A binder for this site on a bacterial DUF1330 domain-containing protein had to cover a mostly helical surface where aliphatic and aromatic side chains lay among charged ones. Burying nonpolar surface is generally favorable, but burying a charge is costly unless polar partners replace the water it loses.

Target sequence: MGHTELDRDAAHAFFGNPPTGPVVMLNLLRFNEVADYTGHPELAPAEPISGRKAYGVYSEWTIPLLEAAGAAVELLAEAAVSLIGPADEHWDTALLVRYPSAQAFRDMTSSPEYLAGYGHRAAALADSRLIPLVPRS

Starting nanobody (VHH) sequence: EVQLVESGGGVVQPGGSLRLSCAASGFTFPNFSMYWYRQAAGIERELIASISKDGGTIYVDSVKGRFTISRDNSENTMYLQMNSLRAEDTGLYYCAAYNNEETIMDLYWGQGTLVTVSS

A model of the two together, with the target as the first chain:
Amino acid sequence: MGHTELDRDAAHAFFGNPPTGPVVMLNLLRFNEVADYTGHPELAPAEPISGRKAYGVYSEWTIPLLEAAGAAVELLAEAAVSLIGPADEHWDTALLVRYPSAQAFRDMTSSPEYLAGYGHRAAALADSRLIPLVPRS
Amino acid sequence: EVQLVESGGGVVQPGGSLRLSCAASGFTFPNFSMYWYRQAAGIERELIASISKDGGTIYVDSVKGRFTISRDNSENTMYLQMNSLRAEDTGLYYCAAYNNEETIMDLYWGQGTLVTVSS
């Protein structure tokens, strides 16, 4: 069972009382073998593409949006086998993105520009985690 | 050195068409994501379209269906076909590029080409 969308209650709790200062968004990503555009048929490419390539399309769209939001990619890494965890858990990529505030993240991800590319992310992912991290001083 | 040079801007009547070009040099063009921005007077520069290194395209709603981004990797050139132009499309149009082999979120910019839509 995959998790690719914000949990409504978790988002309400987090953004209703956000931390002050910078936040780092931890992304764990597992890609579909073939991107699944059934929820976004208007974005489907003429030829099938991998989930990883679809995530690339989304990522490339969001680069300038991240820059405009004052965000920075702090880590992009291929995930290896989980040394501790469920035996059937697998992640392809780990991604850490630092935002100057929770509001900067919220503003970017709710913008019409961001949402224009969102369907490619939805098509790319079989499973994901999005965990806000608050840097300790 | 990376250079991006826009051309094809001009004056056109509402409902008309223009085709912008962005000629690139100084880098391995097929490895780059390419973007079109526009800037109307008194407004911040806005992203309007992109084409990934793999050819995937994205448009903001205000241009979707009217504008088409494309690239010719053999000519190191990106294009923007603009149809059904409106007065609100008036502005300075910039191309930008991002090297997908870098983790730094720094874009390379062109100088811009002016599009004026007026009757």
């Amino acid at each position: 069972m995959g998790h690719t969308e914000l949990d409504r209650d978790a988002a309400h709790a987090f953004f209703g009382n956000p931390p002050t200062g910078p936040v780092v968004m931890l992304n764990l990503l597992r890609f579909n073998e073939v991107a699944d555009y059934t929820g976004h048929p208007e974005l489907a490419p003429a030829e099938p593409i991998s989930g990883r390539k679809a995530y690339g399309v989304y990522s490339e769209w969001t680069i300038p949006l991240l820059e405009a939001a004052g965000a920075a990619v702090e880590l992009l890494a291929e995930a290896a086998v989980s040394l501790i965890g469920p035996a059937d858990e697998h992640w392809d990529t780990a991604l850490l993105v630092r935002y100057p505030s929770a509001q900067a993240f919220r503003d970017m991800t709710s913008s019409p520009e961001y949402l224009a590319g969102y369907g490619h992310r939805a098509a790319a992912l079989a499973d994901s985690r999005l965990i806000p991290l608050v840097p300790r001083s | 050195e990376v250079q991006l040079v826009e051309s094809g801007g001009g004056v056109v009547q509402p409902g008309g068409s223009l085709r912008l070009s962005c000629a690139a040099s100084g880098f391995t063009f097929p490895n780059f994501s390419m973007y079109w921005y526009r800037q109307a007077a008194g407004i911040e520069r806005e992203l309007i379209a992109s084409i990934s290194k793999d050819g995937g395209t994205i448009y903001v709603d205000s241009v979707k269906g009217r504008f088409t981004i494309s690239r010719d990797n053999s000519e190191n050139t990106m294009y923007l076909q603009m149809n059904s132009l409106r007065a609100e499309d008036t502005g300075l149009y910039y191309c930008a590029a991002y090297n997908n082999e870098e983790t730094i979120m720094d874009l390379y910019w062109g100088q811009g080409t002016l599009v004026t839509v007026s009757s």

All structures described here were computed models of the two proteins together, and every outcome was a prediction drawn from them, not a measurement.

The first round made Thr103Leu in the binder's CDR3, where threonine had no consistent contact with the target. Computed binding went up sharply, and this design became the template, the best so far and the base for further mutations. Leu103 only grazed the target's strand residues Val73 and Leu76, while binder Ser52 gained contact with target Glu60. A longer, nonpolar side chain plausibly suited that hydrophobic patch, though so light a touch hardly explained the whole gain.

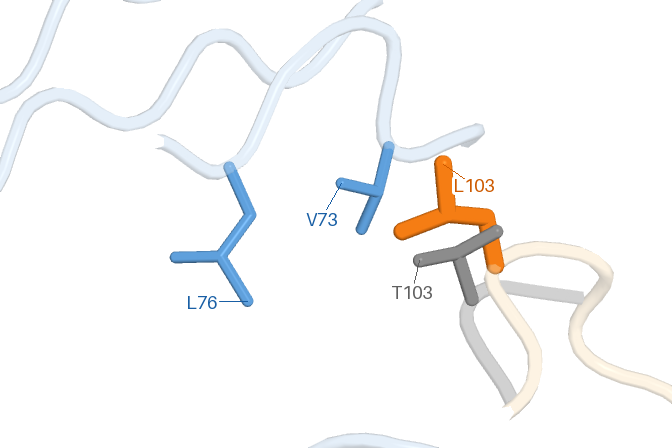
Thr103Leu is shown near target Val73 and Leu76, with the old side chain gray, the new one orange and target residues blue. The close-ups each come from a single predicted structure, whose polar contacts are dashed; the text goes by what most predictions agree on, which may be fewer bonds.

Round two tried Tyr35Thr in CDR1. The tyrosine hydrogen-bonded to the backbone of target Glu60 and rested against both that residue and Pro64. The variant ranked far worse than the template and could not be placed reliably on the target. Threonine kept a hydroxyl, but probably lacked the reach to use it.

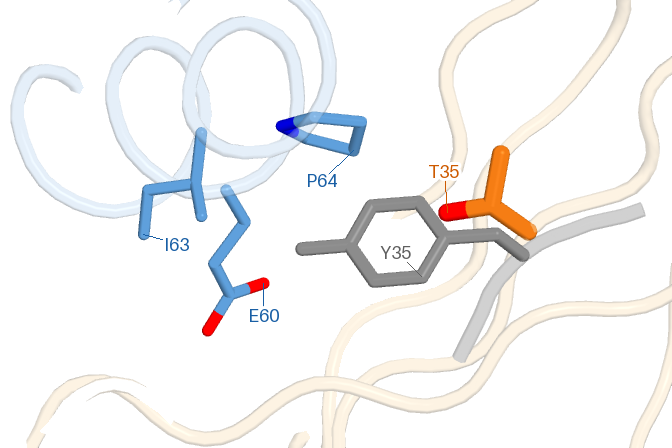
Tyr35Thr is shown with target Glu60, Ile63 and Pro64.

Ser52Thr, in round three, added a methyl group to a CDR2 serine lying against target Val57 and Glu60. It was predicted to diminish binding greatly. No dependable binding geometry emerged, perhaps because a branched side chain crowded the target helix.

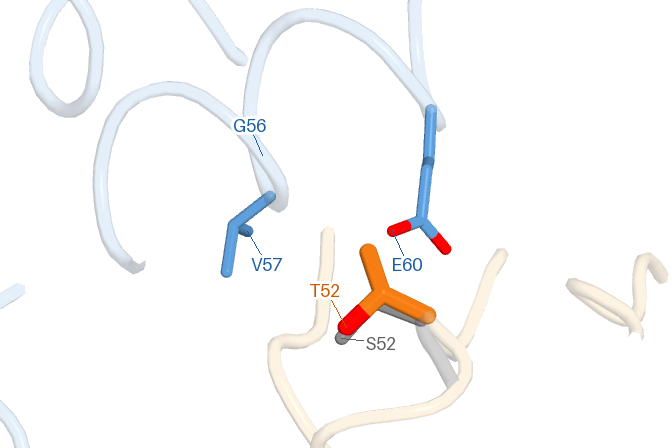
Ser52Thr is overlaid on the template's pose beside target Gly56, Val57 and Glu60.

Round four introduced Ile58Phe in CDR2, where isoleucine spanned two helical stretches of the target, touching Val57 and Trp61 on one and Ala116, Gly117 and His120 on the other. The variant was expected to be a much weaker binder. Its position on the target was uncertain, but the rigid ring may have been too bulky for this space.

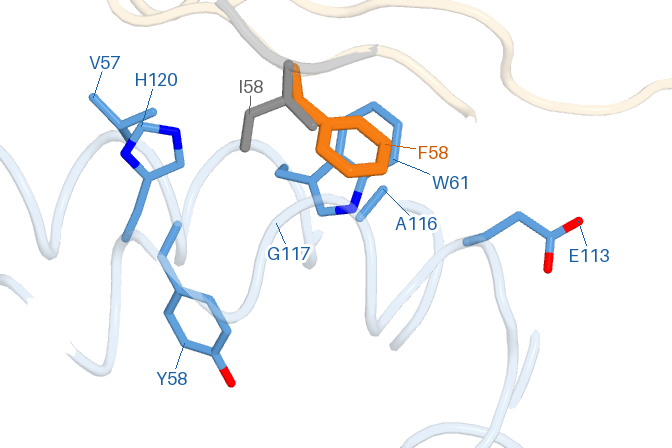
Ile58Phe is overlaid on the template's pose among target residues including Val57, Trp61, Ala116, Gly117 and His120.

In round five, Ser52Leu replaced the serine next to target Val57 and Glu60 with a nonpolar residue. Computed binding went down steeply, and the model gave no trustworthy arrangement. Any benefit from meeting the valine was probably outweighed by extra bulk beside the glutamate.

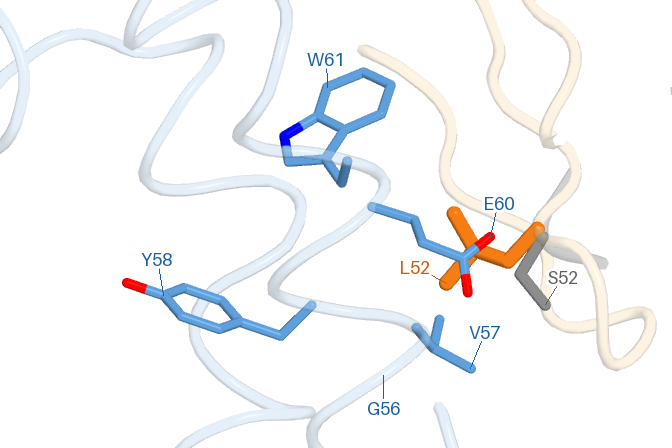
Ser52Leu is overlaid on the template's pose near target Val57, Glu60 and Trp61.

Round six tested Tyr35Leu, exchanging the residue that touched target Pro64 and bonded to the Glu60 backbone for an aliphatic one. This was predicted to destabilize the complex severely. With no reliable placement to inspect, the inference was that hydrophobicity alone could not replace tyrosine's shape and hydrogen bond.

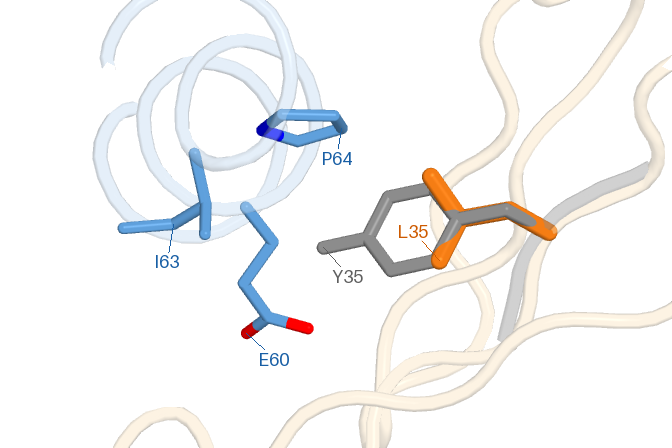
Tyr35Leu is overlaid on the template's pose with target Glu60, Ile63 and Pro64.

Round seven made Lys53His in the binder's CDR2. In the template, this lysine engaged target Glu60 through both a salt bridge and a backbone hydrogen bond. The mutant ranked far worse, and its binding mode was unresolved. Histidine, shorter and mostly uncharged at neutral pH, presumably could not maintain the ion pair.

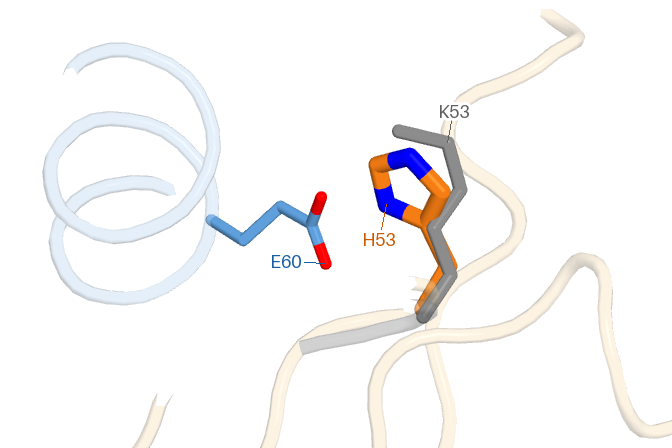
Binder Lys53His is overlaid on the template's pose beside target Glu60.

Leu107Asp followed in round eight, at a CDR3 position that leaned on target Pro64. Computed binding fell a long way, leaving no credible picture of the complex. Aspartate likely gave up the nonpolar contact with the proline ring, and its charge may have been repelled by nearby target Glu67.

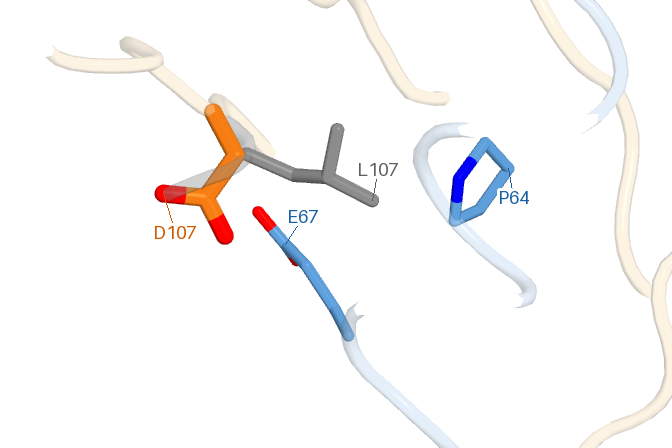
Leu107Asp is shown with target Pro64 and Glu67.

Round nine used Ser52Asp to put a short acidic side chain where serine met target Val57 and Glu60. A much weaker binder was expected. The new contacts could not be established, although repulsion between the aspartate and the target's glutamate was a reasonable explanation.

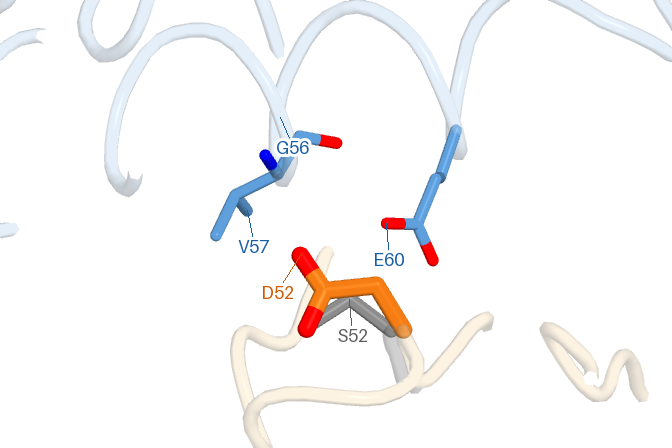
Ser52Asp is overlaid on the template's pose near target Gly56, Val57 and Glu60.

In round ten, Ser50Thr altered the CDR2 serine that sat against target Trp61. The mutation was predicted to diminish binding heavily, and the nanobody had no well-defined position. There may have been no room for even one more methyl group against the indole ring.

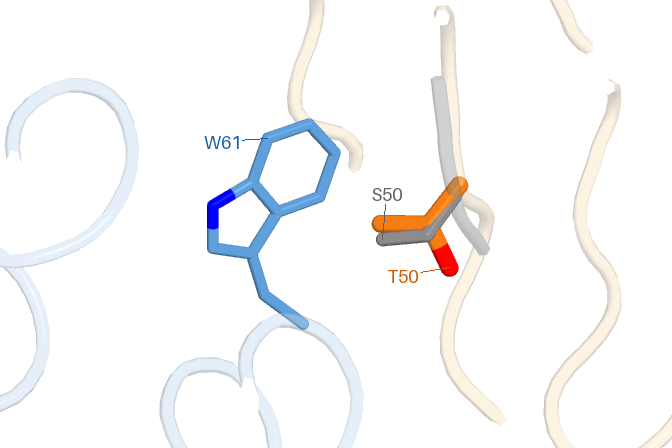
Ser50Thr is shown with target Trp61.

Round eleven brought Gly55Asp to a CDR2 position with no persistent target contact. Computed binding was essentially unchanged, and the template kept its glycine. The aspartate found no lasting partner either, which suggested that it lay too far from the target to matter.

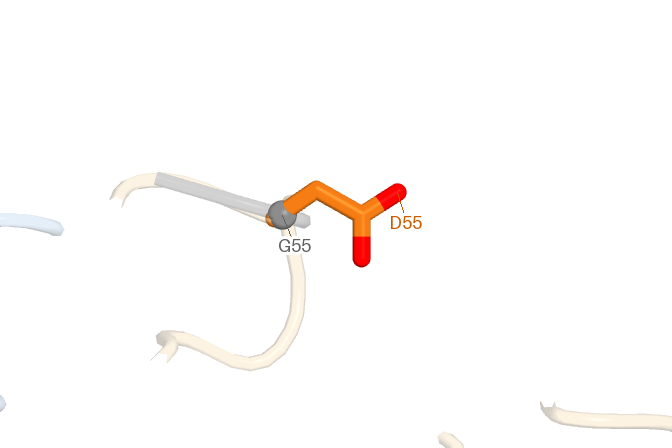
Gly55Asp is shown with no target residue close enough to be drawn.

Ser52Phe, in round twelve, put an aromatic ring in place of the serine touching target Val57 and Glu60. It ranked far below the template and yielded no convincing complex. Polar, aliphatic, acidic and aromatic replacements had now fared alike here. All were larger than serine, so limited space was the simplest shared explanation.

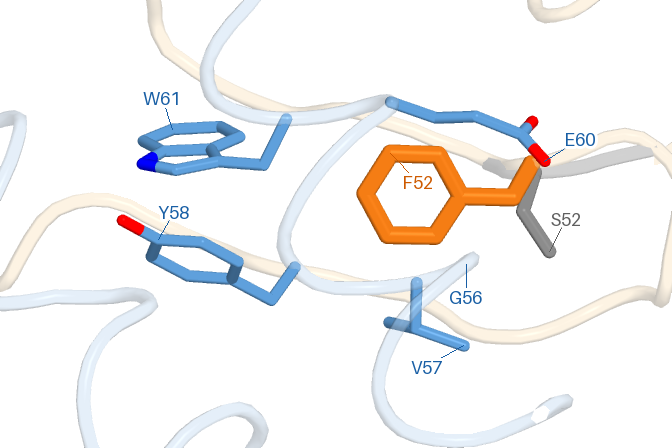
Ser52Phe is overlaid on the template's pose beside target Val57, Glu60 and Trp61.

Round thirteen tried Tyr35Trp, enlarging the aromatic residue that contacted target Glu60 and Pro64. It was predicted to destabilize the complex greatly, and the binder's orientation became uncertain. Tryptophan can donate a hydrogen bond, but its ring nitrogen probably could not sit where the tyrosine hydroxyl had met the target backbone.

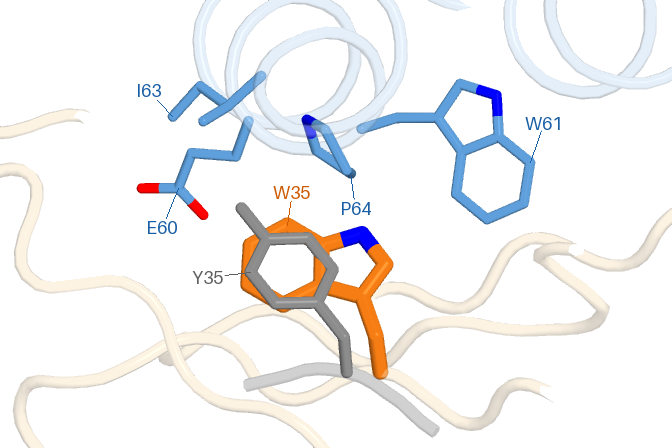
Tyr35Trp is shown with target Glu60, Trp61, Ile63 and Pro64.

In round fourteen, Tyr35Asn substituted a small amide for the same tyrosine, with its bond to the target's Glu60 backbone and its contact with Pro64. Computed binding dropped sharply, with no reliable fit to examine. Together with threonine, leucine and tryptophan, this implied that the position needed both a flat ring and a correctly placed hydrogen-bond donor.

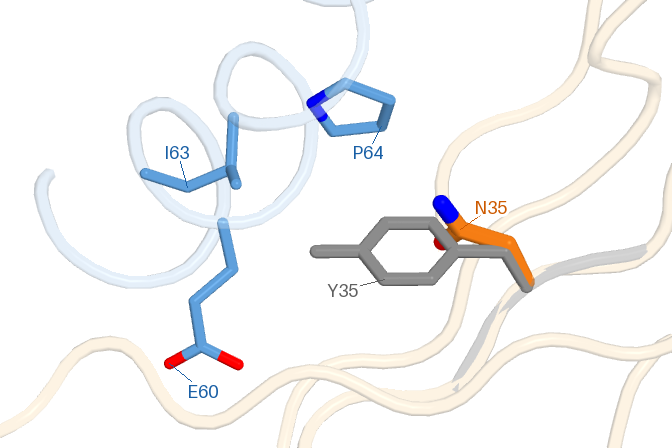
Tyr35Asn is overlaid on the template's pose near target Glu60, Ile63 and Pro64.

Round fifteen made Ile58Leu, moving the branch point of the side chain that touched target Val57, Trp61, Ala116, Gly117 and His120. The variant was expected to be a far weaker binder. Leu58 retained all of those partners except Ala116, a loss that seemed too small to explain the result. Taken with the phenylalanine variant, it hinted that isoleucine's exact shape mattered, either to the fit or to the conformation of CDR2.

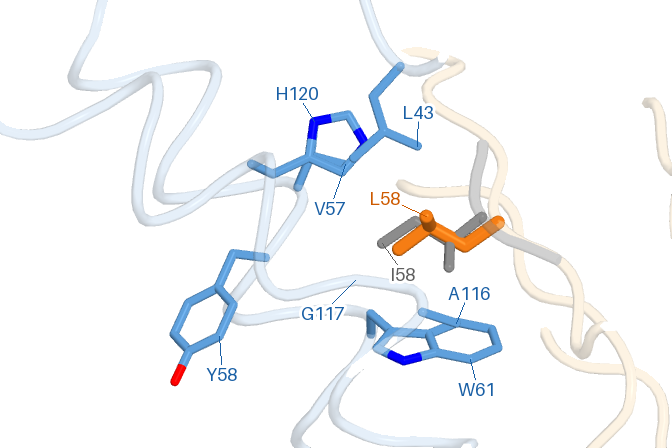
Ile58Leu is shown among target residues including Val57, Trp61, Ala116, Gly117 and His120.

Round sixteen introduced Met105Ile in CDR3, where the template's methionine lay against target Ile63, Leu66 and Glu67. This was predicted to boost binding strongly, and the variant became the new template. Ile105 kept Leu66 and Glu67 but no longer reached Ile63. Elsewhere on the binder, Asn100 gained a hydrogen bond to target Glu60, Leu103 settled against target Leu76, and Leu107 added contact with target Glu67. The shorter, less flexible side chain may have let the whole loop seat more closely.

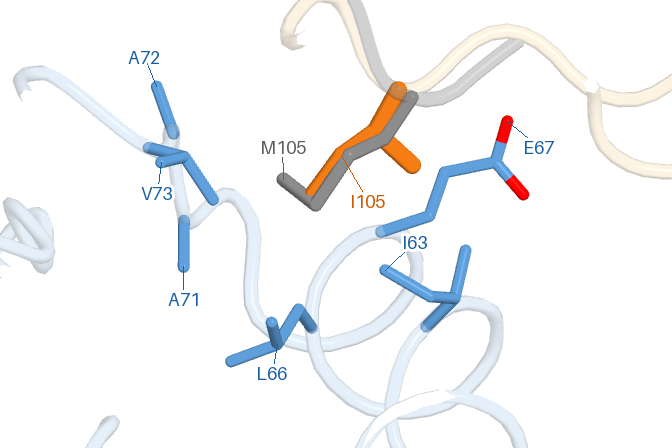
Met105Ile is shown with target residues including Ile63, Leu66 and Glu67.

The best design overall was Thr103Leu/Met105Ile, which ranked far better than the starting nanobody.

Final sequence: EVQLVESGGGVVQPGGSLRLSCAASGFTFPNFSMYWYRQAAGIERELIASISKDGGTIYVDSVKGRFTISRDNSENTMYLQMNSLRAEDTGLYYCAAYNNEELIIDLYWGQGTLVTVSS

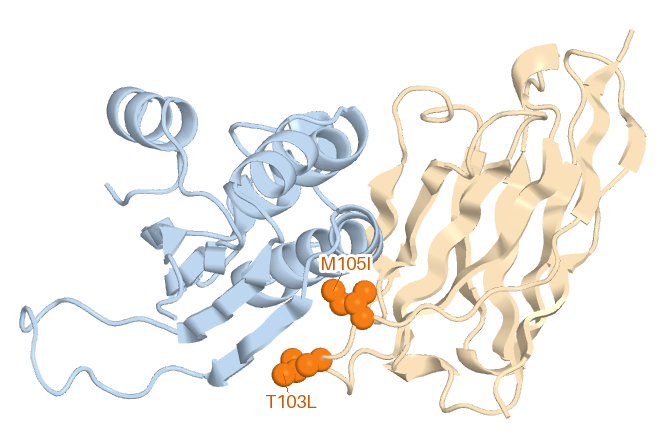
The whole final complex is shown with the target pale blue, the binder pale orange and the Thr103Leu/Met105Ile side chains as orange spheres.

The predictions favored a binder that surrounded target Glu60 with polar partners and covered the nonpolar surface around it. On the binder, Tyr35 bonded to that glutamate's backbone and Lys53 supplied a countercharge, while Ser33 and Asn100, neither of them varied, added hydrogen bonds. Small serines were preferred at binder positions 50 and 52, and isoleucine at 58, against the helix bearing target Val57 and Trp61. Binder Leu47 and Val60 also covered target Trp61, and binder Tyr98 met target Ile63, though their importance went untested.

The predicted gains came from aliphatic residues in CDR3: leucine at 103, facing target Leu76, and isoleucine at 105, facing target Leu66. The changes to avoid on the binder were added bulk at 50 or 52, an acid at 52 or 107, loss of the positive charge at 53, and even seemingly conservative replacements of Tyr35 or Ile58.